A tyrosine at the end of a helix, next to a loop bearing an isoleucine and a proline, marked the binding site on the target, a HEPN domain-containing protein from unclassified Methanosarcinaceae. The structures and binding effects described here are computed predictions, not measurements.

Target sequence: MGKNIKGQDLQSDFKPIHFLYISKYLFKVAQNDCPIPDSAYRSAISRAYYAAFLEARSYAANRMDFSSSKTGKDHTILANFYKKSKEHSVQDIGDYLFKLKKWRLISDYDIPAEYSVPIKEQAKDAILHSIQIFSKLRSMN

Starting minibinder: NEEELEEKENEIQDDLSDAIDGLRGGEIDAKEAKKLLKKAAKIFKKIGSKDKIIKYLIKILQSLIKEAQ

Predicted structure:
Amino acid sequence: MGKNIKGQDLQSDFKPIHFLYISKYLFKVAQNDCPIPDSAYRSAISRAYYAAFLEARSYAANRMDFSSSKTGKDHTILANFYKKSKEHSVQDIGDYLFKLKKWRLISDYDIPAEYSVPIKEQAKDAILHSIQIFSKLRSMN
Amino acid sequence: NEEELEEKENEIQDDLSDAIDGLRGGEIDAKEAKKLLKKAAKIFKKIGSKDKIIKYLIKILQSLIKEAQ
């Protein structure tokens, strides 16, 4: 009974947009009597970045001849790949990826921010940028 | 130029954060982490960067290496 299920069920139904759904969920949780709202906002930022990163990397690999380094350097390599495009809307994807990456680093490693942006507003901005990246990728069909 | 500097800064950020995660997760040991830190710090100094994110990531990795020794 479980053996056949195991072989077929190892095909993941994960999609990068699922991280964006979780990001939005965490954002909502943080606003509704969450005992740890700062952690929920930080996690929302991280998930918003990774959603956009994974989708943008998959698109670039499948449609634009991008070669993944399979290392942590992909964060910068991918964003630069998009930023160096001749088309402005594609360059914007690269710029948004760099902003999201920076916000993710600040949140994940608790790096002091140079100007005070409330973590709620930063999480909102991260989700909006991630949504814009998905929208821009869909329009590139 | 400024674009070239930012690109190298972003690469150092990636290398340092990957090393922090690897050391915390047990994928690398303190010896490997120290080697990665030394390489990243040398490049950071060579390019004359004042990036605050890199400065803090270096501090975090140094602290983790000290704890792991």
């Amino acid at each position: 009974m479980g053996k056949n299920i195991k072989g077929q069920d190892l095909q993941s139904d994960f999609k990068p947009i699922h991280f964006l759904y979780i990001s939005k969920y965490l954002f909502k949780v943080a606003q509704n009597d969450c005992p740890i709202p700062d952690s929920a906002y930080r996690s929302a930022i991280s998930r918003a970045y990774y959603a956009a990163f994974l989708e943008a990397r998959s698109y670039a690999a499948n449609r634009m001849d991008f070669s993944s380094s399979k290392t942590g350097k992909d964060h910068t390599i991918l964003a630069n790949f998009y930023k160096k495009s001749k088309e402005h809307s594609v360059q914007d994807i690269g710029d948004y990826l760099f902003k999201l990456k920076k916000w993710r680093l600040i949140s994940d490693y608790d790096i002091p921010a140079e100007y005070s942006v409330p973590i709620k507003e930063q999480a909102k901005d991260a989700i909006l940028h991630s949504i814009q990246i998905f929208s821009k990728l869909r329009s590139m069909n | 130029n400024e674009e070239e500097l930012e690109e190298k800064e972003n690469e150092i950020q990636d290398d340092l954060s990957d090393a922090i995660d690897g050391l915390r997760g047990g994928e690398i040991d303190a010896k490997e982490a120290k080697k990665l830190l030394k390489k990243a710090a040398k490049i950071f100094k060579k390019i004359g960067s004042k990036d605050k994110i890199i400065k803090y990531l270096i501090k975090i990795l140094q602290s983790l290496i000290k704890e792991a020794q």

The binder was 69 residues long, so every residue numbered higher belongs to the target. Binder helix 1 ran from the target's Asn80 and Thr76, past Lys73 and Lys101, to Tyr109, while helix 3 covered Ile111 and Pro112. Each variant was compared with its parent, the best design up to that point.

Following D14H, D18L, K52L and I60V, predicted binding fell sharply, and no reliable complex was modelled. The binder's Asp14 had hydrogen-bonded to the backbone and side chain of the target's Thr76 and formed a salt bridge with Lys101, a role that a bulkier, usually neutral histidine probably could not fill. Lys52 had paired with Glu114, which leucine cannot do, whereas Asp18 and Ile60 had only grazed the target.

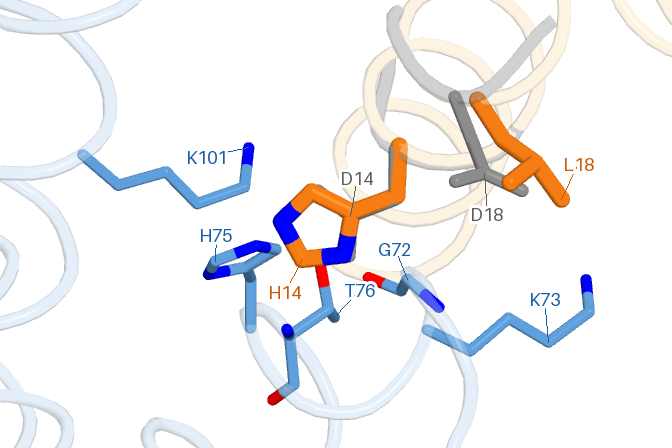
D14H and D18L laid onto the parent's pose near Gly72, Lys73, Thr76 and Lys101, with old side chains in gray, new ones in orange and target residues in blue. Throughout, dashed lines are the polar contacts of just the one model drawn; some don't hold up in repeat predictions, and the text doesn't count them.

In helix 3, Y56F with L57N greatly lowered predicted binding and left the pose uncertain. The binder's Tyr56 had rested on Ile111 and Pro112, and Leu57 on Tyr109 and Ile111. Phenylalanine keeps the ring, so the likelier cause was a polar asparagine facing this nonpolar surface.

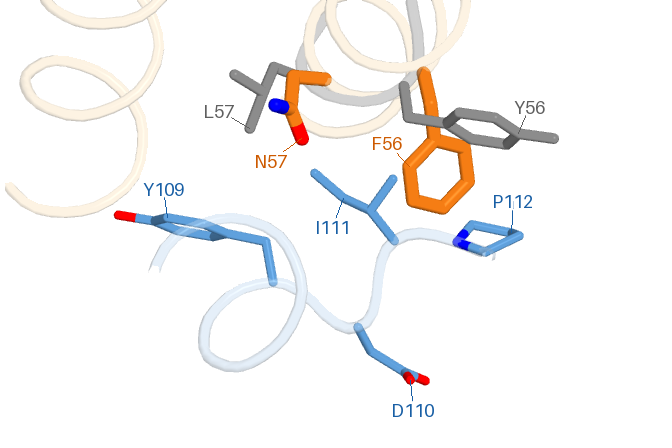
Y56F and L57N laid onto the parent's pose beside the target's Tyr109, Ile111 and Pro112.

The N10D, Q13L variant was predicted to bind far worse, with no dependable placement. In helix 1, Asn10 had contacted Phe98 and made a backbone hydrogen bond with Thr76, while Gln13 had hydrogen-bonded to Lys101 and lain against Leu105. Leucine cannot make that side-chain bond, and aspartate may have been unwelcome beside Phe98.

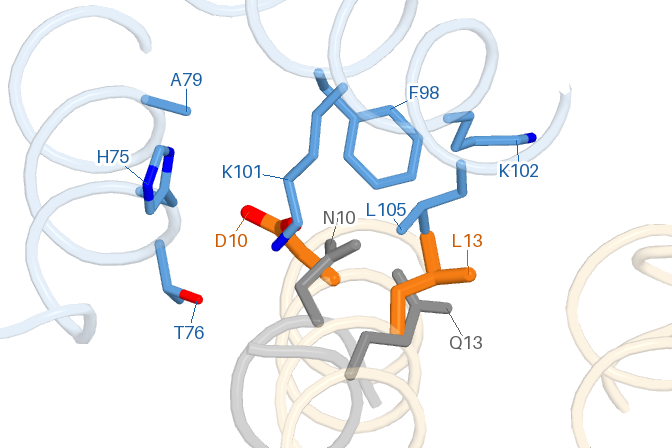
N10D and Q13L with the target's Thr76, Phe98, Lys101 and Leu105.

For E11S with S17W, the computed verdict was much weaker binding, again without a credible pose. The binder's Glu11 had leaned on Thr76, and Ser17 had sat against Tyr109, hydrogen-bonding to it through the backbone. Tryptophan may have been too large for so close an approach.

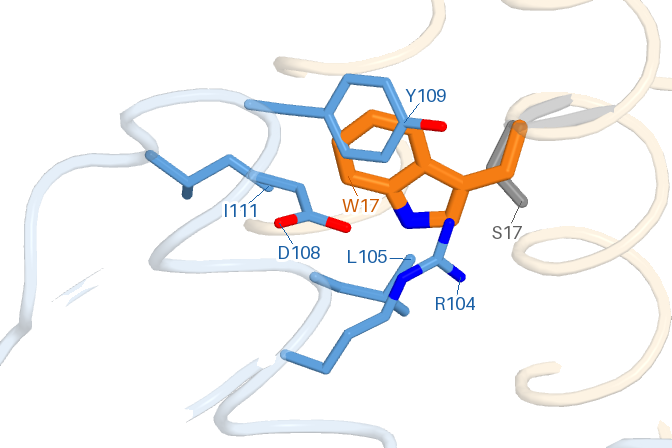
S17W laid onto the parent's pose among the target's Arg104, Leu105 and Tyr109.

After N10L, D14A, D18Y and R24Q, all in helix 1, modelled binding was greatly reduced and the binder could not be placed with confidence. Asp18 and Arg24 had been marginal contacts. Alanine removed the carboxylate linking Thr76 and Lys101, a plausible cause, although Asn10 was replaced alongside it.

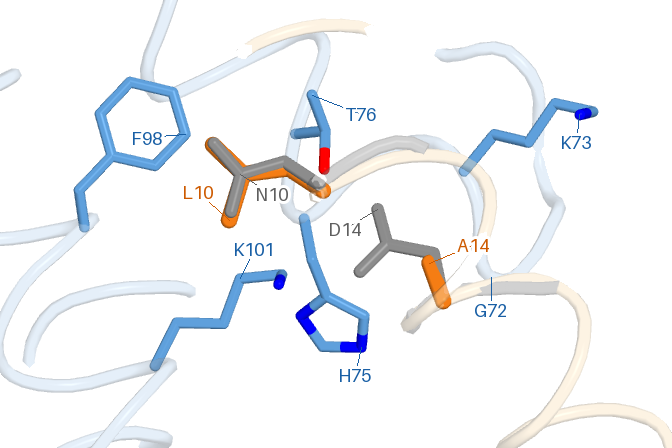
D14A and N10L laid onto the parent's pose near the target's Thr76, Phe98 and Lys101.

Together, L5K, E7V, S17A and I54V raised predicted binding, and this variant became the parent. Ala17 still lay against Tyr109, without the backbone hydrogen bond. Val7 gave up the hydrogen bond Glu7 had made to Asn80, and the binder's Asp21 lost its salt bridge to Arg104. Positions 5 and 54 made no lasting target contact. The contacts did not explain the gain, though alanine, a better helix former than serine, may have helped.

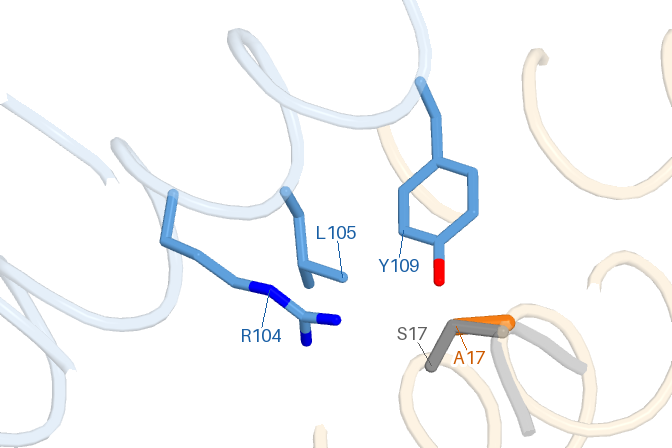
S17A beside the target's Arg104, Leu105 and Tyr109.

The V7I, L57D variant was expected to bind much more weakly and yielded no trustworthy pose. Val7 had only brushed Thr76 and Asn80, and isoleucine is a modest change. The greater cost probably came from pressing a charge against Tyr109 and Ile111, where leucine had been.

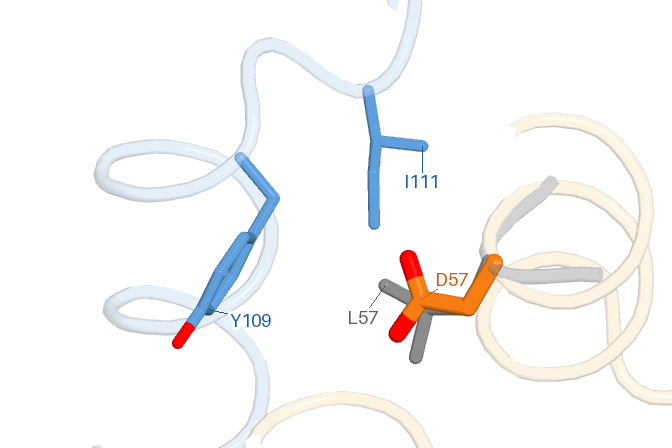
L57D laid onto the parent's pose against the target's Tyr109 and Ile111.

With D14E and A17M, the prediction worsened markedly, and no clear binding mode emerged. Glutamate kept the charge of Asp14, but its extra carbon may have carried the carboxylate out of register with Thr76 and Lys101. Methionine, like tryptophan earlier, may also have crowded Tyr109.

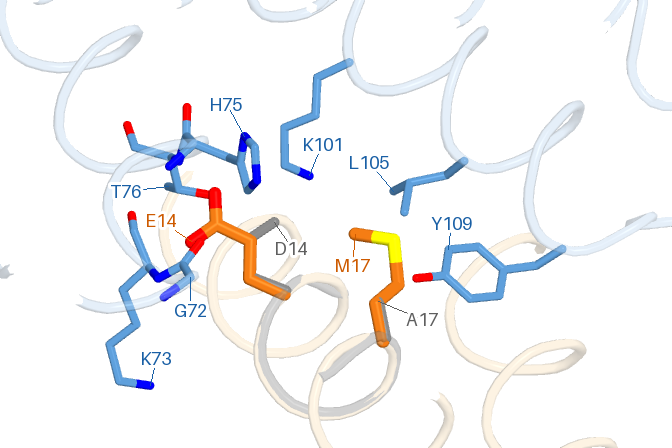
D14E and A17M laid onto the parent's pose near the target's Thr76, Lys101 and Tyr109.

Following E11D, D18P, D21N and Y56P, computed binding dropped steeply and the pose was unresolved. The binder's Glu11 had touched Thr76, Asp21 had hydrogen-bonded to Tyr109, and Tyr56 had covered Ile111 and Pro112. Proline lacks the amide hydrogen that a helix needs, so introducing it into both contacting helices probably distorted them.

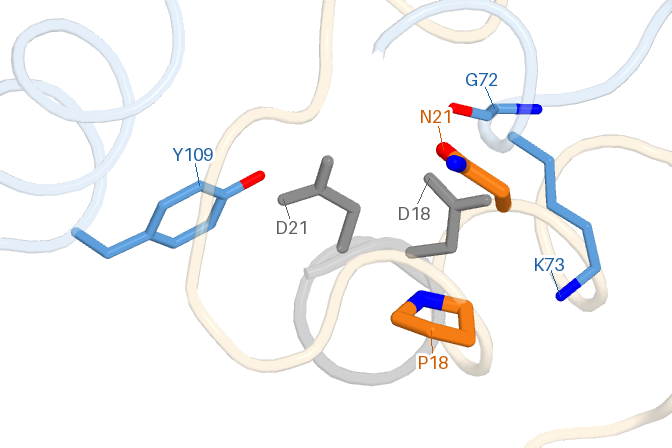
D21N and D18P laid onto the parent's pose with the target's Gly72, Lys73 and Tyr109.

On its own, D21Y greatly lowered predicted binding. The binder's Asp21 had lain against Tyr109 and hydrogen-bonded to it, whereas the new ring scarcely reached that residue. This single substitution suggested that a short hydrogen-bond acceptor served the target tyrosine better than a second aromatic ring.

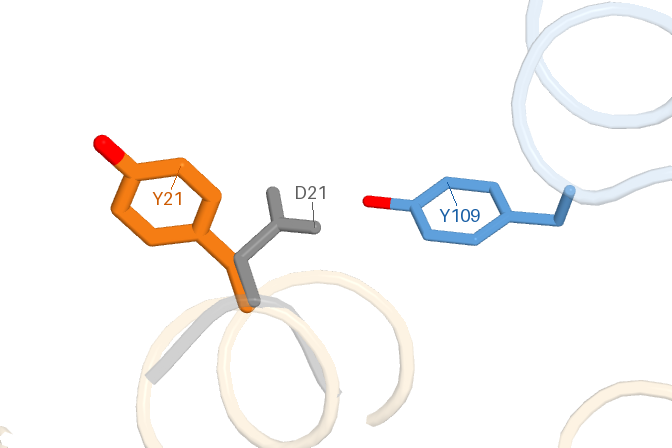
D21Y next to the target's Tyr109.

The E27A variant was predicted to bind better and was carried forward. Position 27 lay in a binder loop, and neither side chain made steady contact with the target, so the contacts offered no explanation.

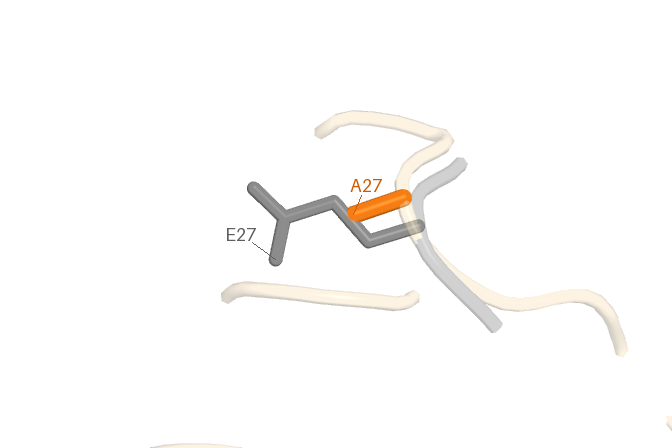
E27A, with no target residue near enough to be drawn.

For E11M with I43E, the modelled result was a large loss, with no reliable complex. Glu11 had rested on the target's Thr76, while Ile43, in helix 2, had no sustained target contact. A charge in place of that isoleucine could have disturbed the binder's own fold, but this variant could not separate the two substitutions.

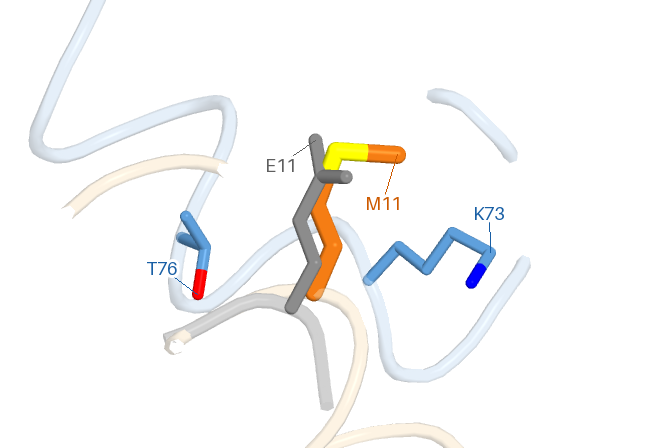
E11M laid onto the parent's pose near the target's Lys73 and Thr76.

Following E11M with A41S, predicted binding was enhanced, giving a new parent. Met11 kept the contact with Thr76 and also reached Ile77, a suitable partner for a flexible nonpolar chain. Ser41, in helix 2, stayed clear of the interface. The added packing was a plausible source of the gain, though it was not isolated, and the result pointed to I43E as the cause of the preceding loss.

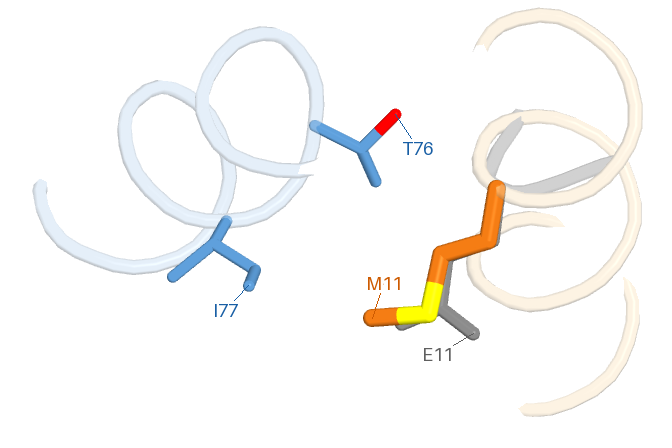
E11M against the target's Thr76 and Ile77.

Here N10W and I60Y cut predicted binding sharply. The binder's Trp10 retained the contacts with Thr76 and Phe98 but lacked the hydrogen bond that Asn10 made to Lys101 in this parent. Tyr60 lay on Tyr109, as Ile60 had. New hydrogen bonds to Tyr109, from the Ala17 backbone and from Tyr56, did not compensate. The lost bond or the added bulk may have been responsible.

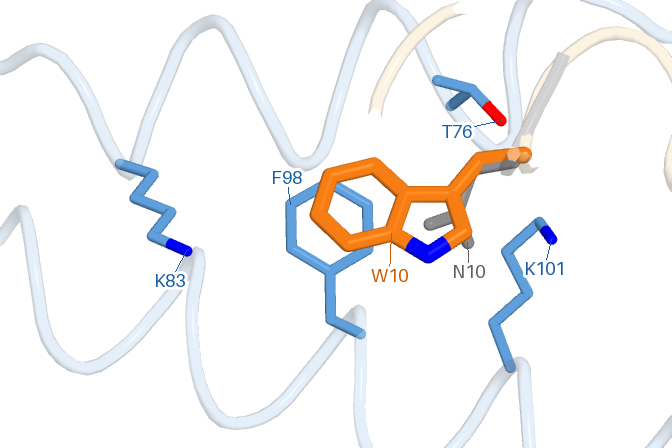
N10W among the target's Thr76, Lys83, Phe98 and Lys101.

The Y56S, L64A variant was predicted to bind about as well, and the parent was retained. Ser56 still touched Ile111 but no longer Pro112, and the binder's Ile53 shifted from Lys102 to Ile106. Position 64 made no regular target contact. The ring at 56 thus appeared dispensable, strengthening the case that L57N, rather than Y56F, had caused the earlier loss.

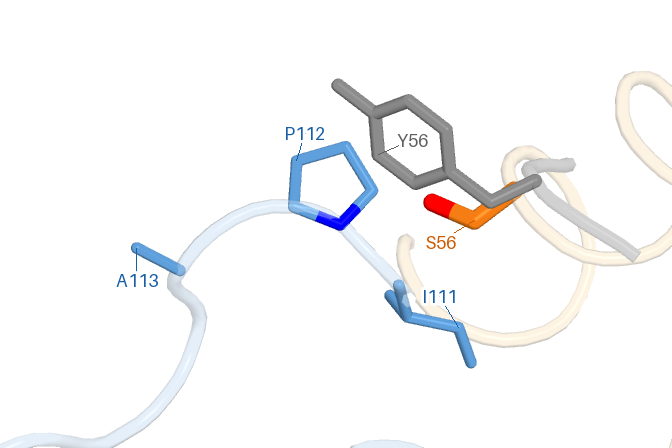
Y56S beside the target's Ile111, Pro112 and Ala113.

For D15N, I53T, Y56D and L57F, the computed outcome was far poorer binding and an uncertain pose. Asparagine removed the charge that had paired the binder's Asp15 with Lys73. The other substitutions made helix 3 more polar around Ile111 and put a bulkier ring where Leu57 had fitted, and any of them could have contributed.

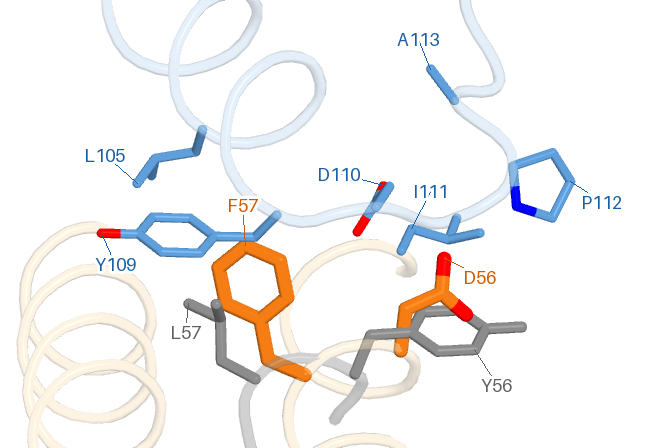
L57F and Y56D near the target's Tyr109, Ile111 and Pro112.

After Q13F, D14N, D21N and L57I, expected binding was greatly reduced, with no convincing placement. The binder's Gln13 and Asp14 had both engaged Lys101, but phenylalanine cannot hydrogen-bond to it and asparagine cannot form a salt bridge. The contacts of Asp21 and Leu57 with Tyr109 were put at risk too, so no single cause could be assigned.

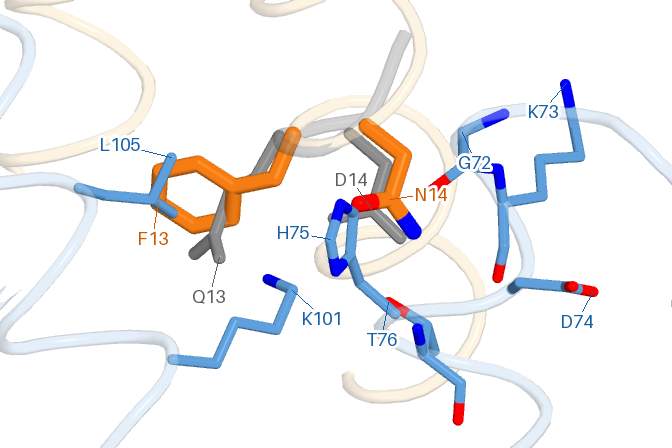
D14N and Q13F laid onto the parent's pose near the target's Thr76, Lys101 and Leu105.

The best design overall was the variant that introduced E11M and A41S, which also carried L5K, E7V, S17A, I54V and E27A. It had a confidently modelled interface and was predicted to bind far better than the starting design.

Final minibinder: NEEEKEVKENMIQDDLADAIDGLRGGAIDAKEAKKLLKKASKIFKKIGSKDKIVKYLIKILQSLIKEAQ

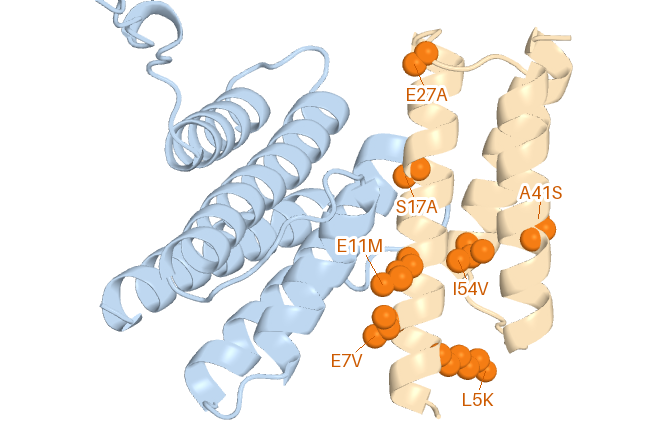
The final complex, with the target in pale blue, the binder in pale orange and the side chains that differ from the start as orange spheres.

At the polar part of the site, the predictions favored a short carboxylate at binder position 14, linking the target's Thr76 and Lys101. Every variant that replaced Asp14 fared much worse, although none changed it alone. Around it, the best design used amides at 10 and 13 to hydrogen-bond to Lys101, an acid at 15 to pair with Lys73, and methionine at 11 to cover Thr76 and Ile77.

At Tyr109, the predictions favored a small residue at binder position 17 and aspartate at 21. Leucine at 57 packed between Tyr109 and Ile111, supported by isoleucines at 20, 53 and 60; its replacements likewise all occurred in much poorer variants with several substitutions. The ring at 56 and the polar bonds to Asn80 and Arg104 appeared expendable. The predictions argued against tyrosine at 21 and, less directly, against bulk at 17, polar or charged residues at 57, proline within the contacting helices and a charge in place of the binder's Ile43.